An antibody Fv against a halobacterial IS5 family transposase

The target was an IS5 family transposase from Halobacteria, possibly a single domain of it: MASLRRLAWMCRNLAKQHVDDPDVPAAPDGADGYAQWTQIALILFRVELEKSLRETEDYLNEMPGVLAVFDLDEAPHYSSFCRWENEYRMRELRRLLRA

The starting binder was an antibody Fv: VH: QVQLVQSGAEVKKPGASVKVSCKASGYTFTSRGIHWVRQAPGQGLEYMGWINPKNGNTNYAQKFQGRVTMTRDTSISTVYMEVRRLRSDDTAVYYCATGNSRLSVWGQGTLVTVSS VL: DIVMTQSPSSLSASVGDRVTITCRASQNIYRPVHWYQHEPGKAPKLLIYAADKLAGGVTSRFSGSGSGTDFTLTISTLQPEDFATYYCLQAFSDLFTFGGGTKVDIK

Backbone model:
């Protein structure tokens, strides 16, 4: 449990270092308005956990401490993950976890 | 408009049980956790635990393990919190609150008085 | 168990004063600290979440700061309606913990 929150914090920091606007609120407007750093942080978290898109949504909602590290009160719907992962260069994001 | 409405005040004797209800409205009931917090007279806020309404999973603070049970009825968007084997120091106002990572909307509170 | 040590336990201040309340966590909890206002006879109200984010509908007189173990709630210009007890909450673990509270009395 503590290691998952530490992983979440690492994913948050890696994502914020990767984007131009790291200080934008995690969900500035509505459910579909997630900041780029938040999208990347959640993708990195899912990749490291090796969970499916649906499993990741359910997993995050069972772990209030992890959501709190991401400044969120709800996990994104799994379809948002699907959209994001089709838009990003996943090889580049996976490399962030190894740098 | 997110709202939590709790059942009314209760007076109980030591050794009895109390079951407080918390009815949610204005949002998708299964999308947010329901947490329980109490405040005894002259004391601060004390966190008791939470329930995931989607699957019924619970997590209780150690002080309440074995005496507290939280359940839900998704058909009426309601969570129940039961405290068994009541003692006089269980006298408190009991609050439900909704959220997954923060307690954003609170019920009005339910006074439970335990006296002989 | 993560212990949140809140100080002071009480204070008195005049309208217009700047008020600072602190919480210290017993371990590094990074940023998930929330601040609540509790007025007698009402339910608690969320003021600040994630250490420094203002909750919806909350006046900008309230602000928060900190990360790691030390966290601060500030009221920039105390008003008569700010008479209440204030609590920090750690939301880093799966089971939350409140600080002991700070009662703010208006002179």
């Amino acid at each position: 449990m503590a290691s998952l929150r530490r992983l979440a914090w690492m994913c948050r920091n890696l994502a914020k270092q990767h984007v131009d606007d790291p200080d934008v609120p995690a969900a500035p407007d509505g459910a579909d308005g997630y900041a780029q750093w938040t999208q990347i942080a959640l993708i990195l978290f899912r990749v490291e956990l090796e969970k499916s898109l649906r499993e990741t949504e359910d997993y995050l909602n069972e772990m209030p401490g992890v959501l709190a590290v991401f400044d969120l009160d709800e996990a994104p719907h799994y379809s948002s993950f699907c959209r994001w992962e089709n838009e990003y260069r996943m090889r580049e994001l996976r490399r962030l976890l190894r740098a | 408009q997110v709202q939590l409405v709790q059942s009314g005040a209760e007076v109980k004797k030591p050794g009895a049980s109390v079951k407080v209800s918390c009815k949610a409205s204005g949002y998708t009931f299964t999308s947010r956790g329901i947490h329980w917090v109490r405040q005894a007279p002259g004391q601060g806020l004390e966190y008791m635990g939470w329930i995931n309404p989607k699957n019924g999973n619970t997590n209780y603070a150690q002080k309440f393990q074995g005496r507290v049970t939280m359940t839900r009825d998704t058909s009426i968007s309601t969570v129940y919190m039961e405290v068994r084997r009541l003692r006089s120091d269980d006298t408190a106002v009991y609050y439900c609150a909704t959220g997954n990572s923060r307690l954003s909307v609170w019920g009005q509170g339910t006074l439970v008085t335990v006296s002989s | 168990d993560i212990v949140m040590t809140q100080s002071p336990s009480s204070l008195s201040a005049s309208v217009g004063d700047r008020v600072t309340i602190t919480c210290r966590a017993s371990q590094n909890i990074y940023r998930p600290v929330h601040w609540y206002q509790h007025e007698p006879g009402k339910a608690p109200k969320l003021l600040i979440y994630a250490a420094d984010k203002l909750a919806g509908g909350v006046t900008s007189r309230f602000s928060g700061s900190g990360s790691g173990t030390d966290f601060t709630l500030t009221i920039s210009t105390l008003q008569p309606e700010d008479f209440a007890t204030y609590y920090c909450l750690q939301a880093f673990s799966d089971l939350f913990t409140f600080g002991g509270g700070t009662k703010v009395d208006i002179k």

Numbering is sequential along each chain. Binder residues are marked heavy or light, and unmarked residues belong to the target. All structures and binding effects here are model predictions, not experimental findings.

The site had an acidic side, where the heavy chain met D58 and E62 on a helix and D73 and E74 in a loop. In the middle lay the nonpolar P64, L67, A68 and V69, and beyond them the light chain met the helical residues R5, W9 and R12. Each step made substitutions in the incumbent, the best design so far.

Introduced into the binder, heavy G33F compromised the predicted affinity. This CDR-H1 glycine had no steady target contact, and with phenylalanine the complex could not be modelled with confidence. A large nonpolar ring may have suited the spot poorly, but there were no reliable contacts to confirm that.

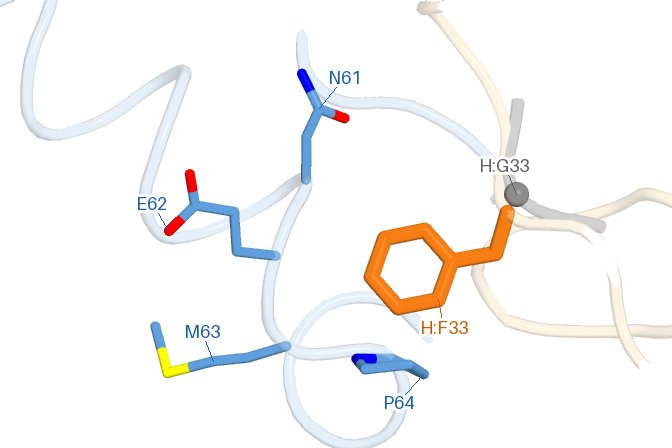
Heavy G33F near N61, E62, M63 and P64, with the old residue in gray, the new in orange and the target's residues in blue. Dashes in these pictures mark polar contacts in a single prediction; the discussion ignores those that don't recur across predictions.

With light Y30L, the complex was predicted to be less stable. The CDR-L1 tyrosine had rested against W9, whereas the leucine variant found no convincing placement. Leucine probably offered the indole a poorer partner than a flat aromatic ring did.

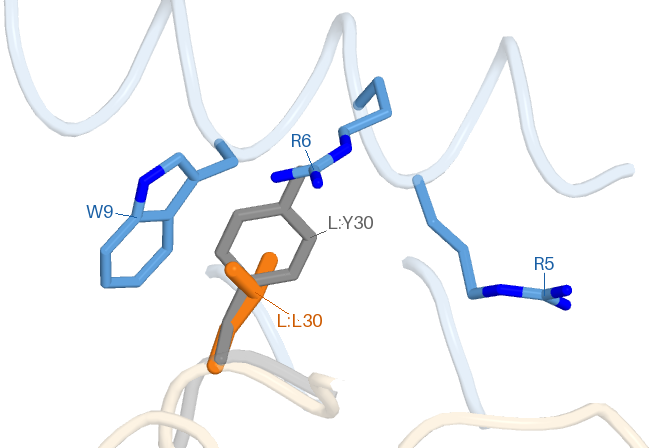
Light Y30L beside R5, R6 and W9.

The binder bearing heavy G99L and S101K, both in CDR-H3, underperformed the incumbent in the predictions. Heavy G99 had only grazed D73, but heavy S101 had nestled against L67 and A68 while hydrogen bonding to D73 and the L72 backbone. The variant had no dependable pose. Crowding was a plausible cause, though neither substitution could be blamed individually.

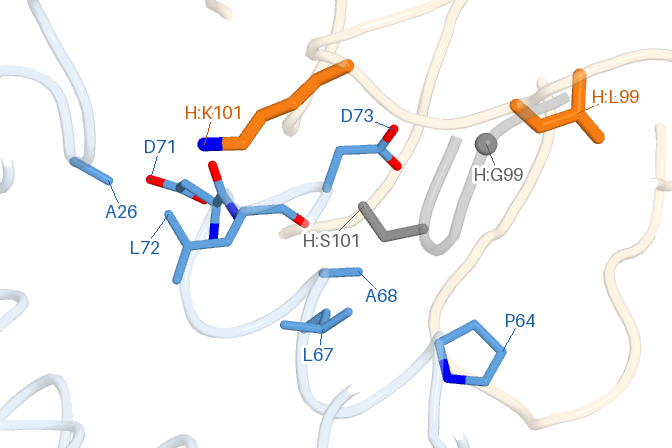
Heavy G99L and S101K laid onto the earlier pose, with L67, A68, L72 and D73.

The light D94F variant's computed affinity was lower than the incumbent's. The CDR-L3 aspartate had formed a salt bridge with R5, which phenylalanine cannot do, and the variant's docking was uncertain. The starting design stayed in place.

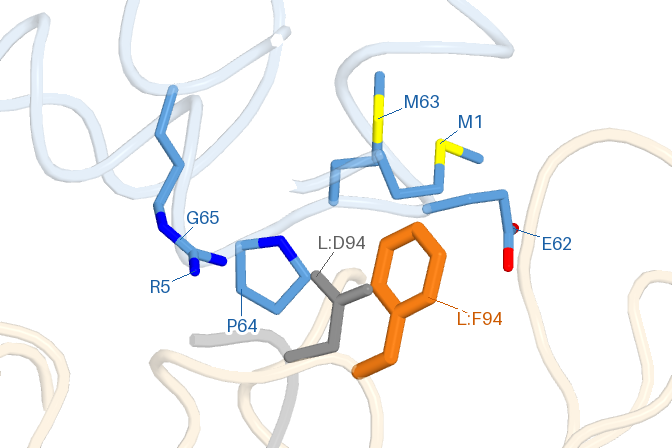
Light D94F with M1, R5 and the stretch from E62 to G65.

With heavy G33H, the modelled association seemed to improve. Where glycine had offered nothing steady, histidine hydrogen bonded to the N61 backbone and lay against P64, although heavy W50 lost its packing with E62. Given the phenylalanine result, the advantage likely came from a smaller ring that could both pack and satisfy a polar backbone group. This design became the incumbent.

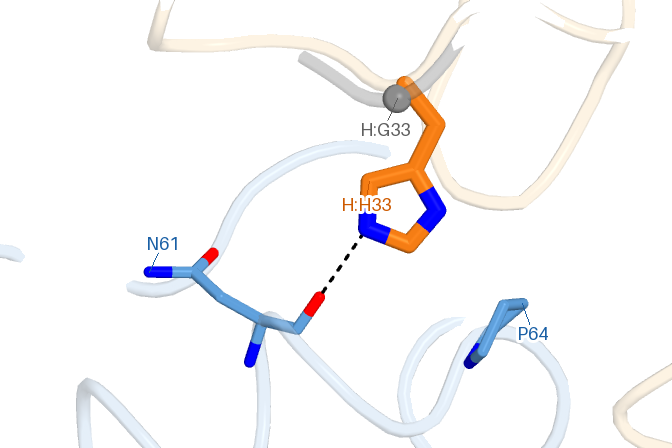
Heavy G33H with N61 and P64.

Under heavy N52R and N100S, the interface was predicted to become stronger. In CDR-H2, the asparagine's hydrogen bond to E62 gave way to arginine salt bridges with D58 and E62, plus packing against N61 and E62. In CDR-H3, serine kept the main-chain hydrogen bond to D73 but gave up asparagine's other contacts there. Heavy K54 regained a starting salt bridge to D58, and heavy H33 moved its hydrogen bond from the N61 backbone to that of E62, against which it also packed. A long cation suits neighbouring carboxylates, but the arginine was not tested alone. Both substitutions were carried forward.

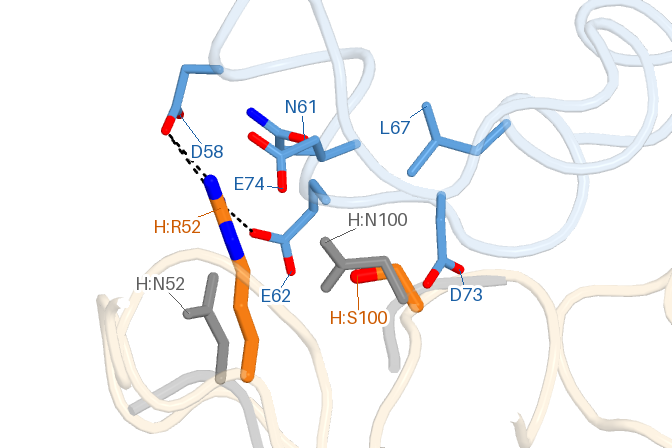
Heavy N52R and N100S with D58, N61, E62 and D73.

Introduced together, heavy K54Y and S100N reduced the expected affinity. The restored asparagine recovered its D73 contacts, and heavy H33 returned from E62 to the N61 backbone. Tyrosine, however, merely brushed D58, where the CDR-H2 lysine had made a salt bridge. The lost charge pair may have outweighed the recovered contacts, although the reversion could itself have cost something. Neither change was kept.

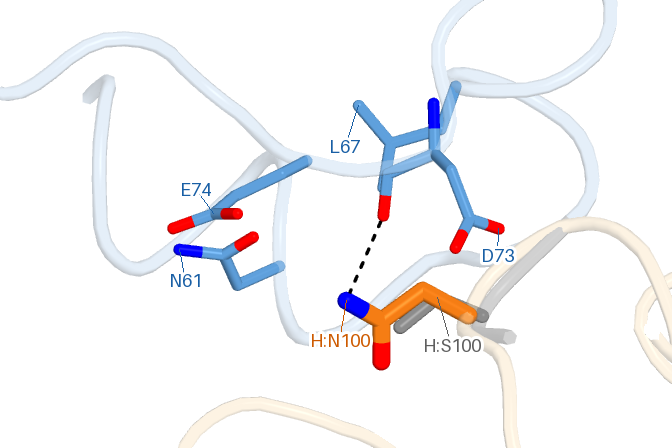
Heavy S100N with N61, L67, D73 and E74.

Once the binder acquired light S93A, the modelled complex was about as stable as before. Serine and alanine alike made only glancing contact with R5 and G65, so this CDR-L3 hydroxyl appeared to contribute little. The incumbent kept its serine.

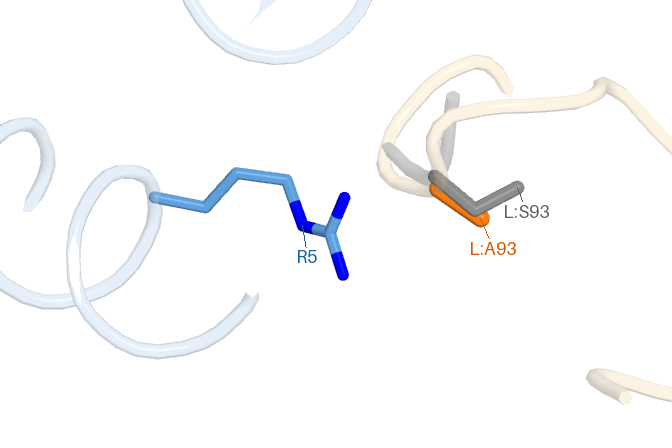
Light S93A beside R5.

The binder bearing light D94F, now on the updated heavy chain, was predicted to underperform the incumbent. This time the contacts could be read. Aspartate had touched M1 and paired with R5, while phenylalanine packed against M1 and M63. The added nonpolar contact apparently did not repay the lost salt bridge.

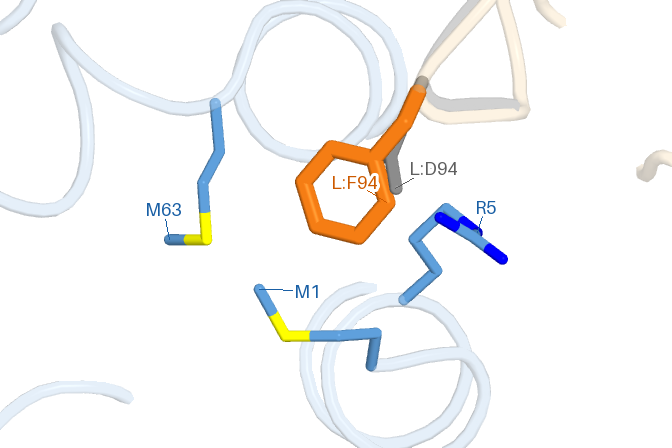
Light D94F with M1, R5 and M63.

The light D94Y variant's predicted affinity was lower than the incumbent's. Tyrosine leaned on M63 but retained neither the M1 contact nor the bridge to R5. A hydroxyl seemed no replacement for a carboxylate, and the aspartate stayed.

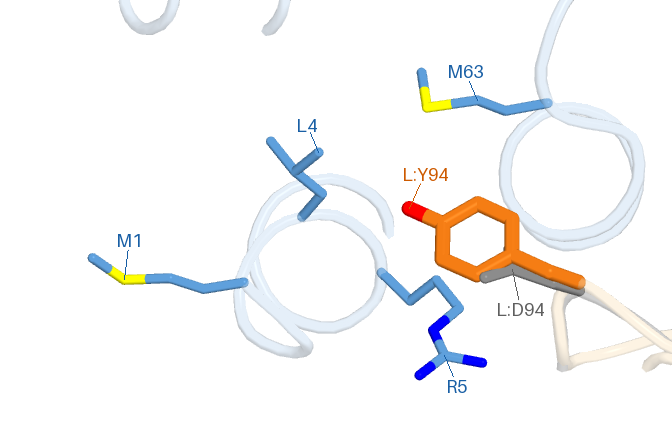
Light D94Y with M1, L4, R5 and M63.

With light F92L, the computed association appeared to improve. Leucine preserved this CDR-L3 position's main-chain hydrogen bond to R5 and its packing against that residue, but dropped phenylalanine's contact with V69. The contacts did not explain the gain, though a smaller side chain may have fitted more easily. The leucine joined the incumbent.

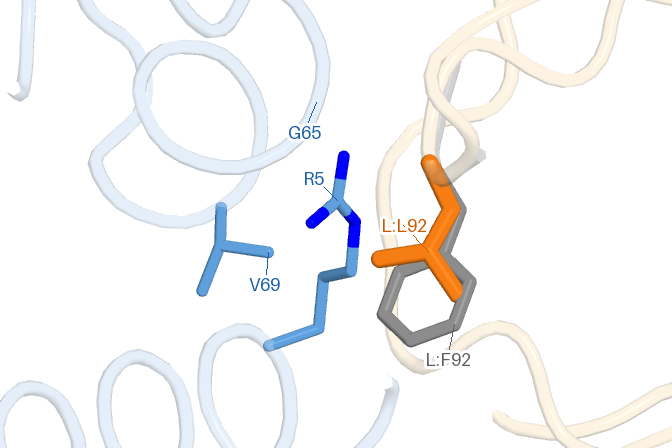
Light F92L with R5, G65 and V69.

Under heavy K54N and light Y30V, the predicted interface became far weaker. The pair removed both the lysine that bridged to D58 and the ring that lay on W9, and no trustworthy pose emerged. Both positions had figured in earlier setbacks, so each loss may have contributed.

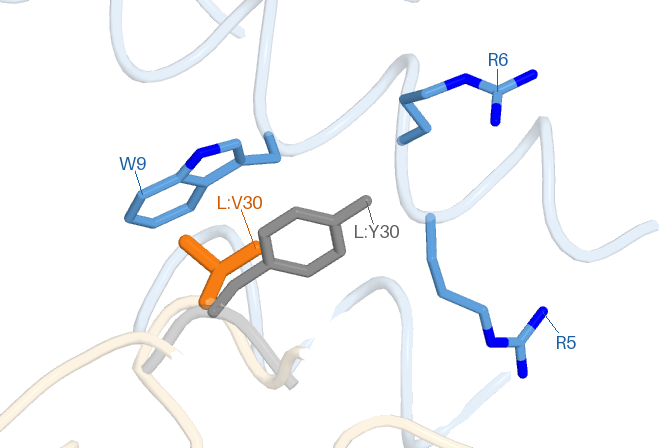
Light Y30V laid onto the earlier pose, with R5, R6 and W9.

Introduced into CDR-L1, light P32N severely compromised the modelled affinity. Proline had sat against A68 and V69. With asparagine, the binder adopted a different pose, in which the new residue only skimmed N13, L14 and Q17. Proline probably supplied both a compact nonpolar surface and a restraint on the loop's shape.

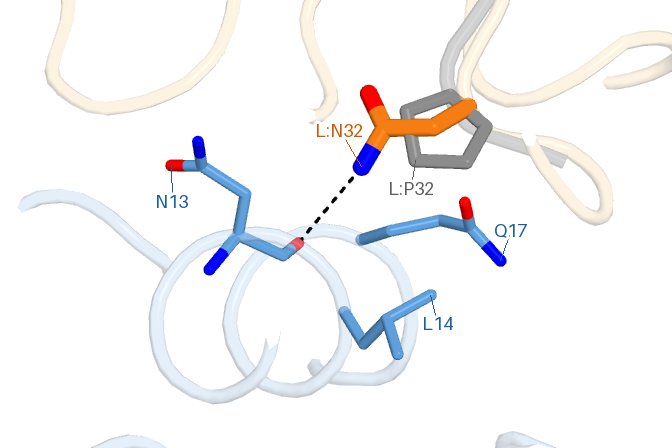
Light P32N with N13, L14 and Q17, the old binder laid onto the new pose.

Given light Y30I and D94Y, the complex was expected to be far less stable. Isoleucine still reached W9 and also touched R6, while the new tyrosine exchanged the R5 salt bridge for packing against M1 and M63. The pose shifted, and the heavy chain felt it: heavy H33 turned from E62 to N61, and heavy W50 gained packing against E62 as heavy R52 lost it. Light D94Y had already been unfavorable alone, but the isoleucine's share could not be separated.

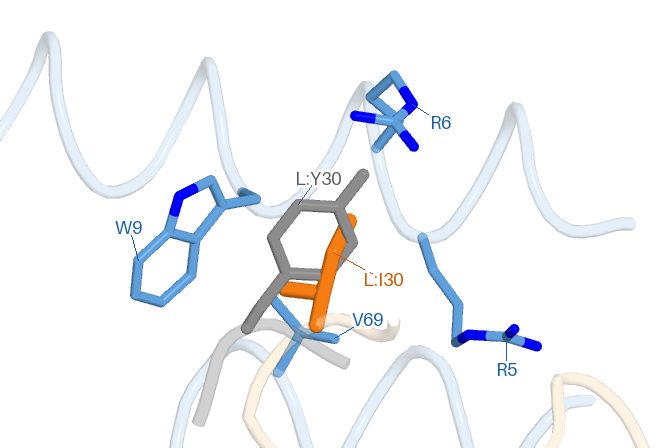
Light Y30I with R5, R6, W9 and V69.

The binder bearing heavy R32K and light S93A outperformed the incumbent in the predictions. The CDR-H1 arginine, paired with E74 at the start, had by now only a marginal contact with D73, whereas lysine formed salt bridges with both. Light A93 stayed at the fringe of R5 and G65, as serine had. Since the alanine alone had been about neutral in an earlier incumbent, the lysine was the likelier source of the gain. Both were kept.

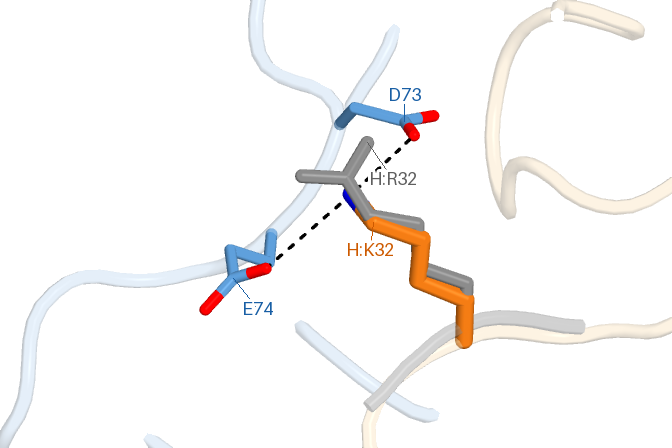
Heavy R32K with D73 and E74.

That design was the best overall and was predicted to bind far better than the start. It carried heavy R32K, G33H, N52R and N100S, and light F92L and S93A: VH: QVQLVQSGAEVKKPGASVKVSCKASGYTFTSKHIHWVRQAPGQGLEYMGWIRPKNGNTNYAQKFQGRVTMTRDTSISTVYMEVRRLRSDDTAVYYCATGSSRLSVWGQGTLVTVSS VL: DIVMTQSPSSLSASVGDRVTITCRASQNIYRPVHWYQHEPGKAPKLLIYAADKLAGGVTSRFSGSGSGTDFTLTISTLQPEDFATYYCLQALADLFTFGGGTKVDIK

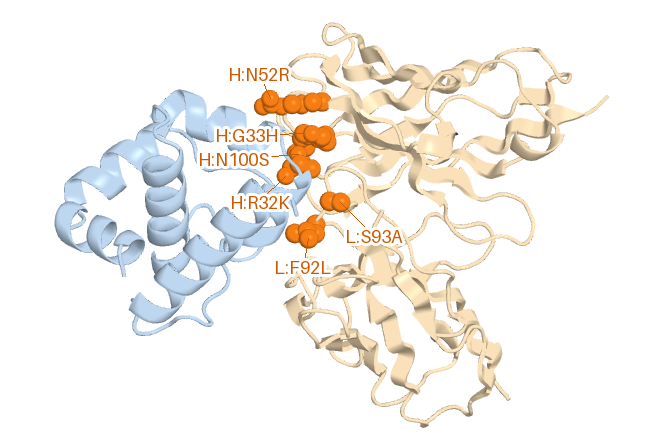
The final complex, with the target in pale blue, the binder in pale orange and the side chains that differ from the start as orange spheres.

Against this target, the predictions favored positive charge along the acidic side: lysine at heavy 32 for D73 and E74, arginine at heavy 52 for D58 and E62, and lysine at heavy 54 for D58. They preferred histidine at heavy 33, where it could hydrogen bond to the target backbone and pack against P64. The favored CDR-H3 stayed small at heavy 99 to 101, with heavy S101 holding L72 and D73. On the light chain, the predictions favored tyrosine at 30 against W9, proline at 32 against A68 and V69, and leucine at 92 and aspartate at 94 around R5, while 93 accepted serine or alanine.

They disfavored phenylalanine at heavy 33, asparagine at light 32 and aromatic rings in place of the charge at light 94. Designs with an aliphatic residue at light 30, a neutral one at heavy 54 or added bulk at heavy 99 and 101 also fared worse, although most of that evidence came from paired substitutions.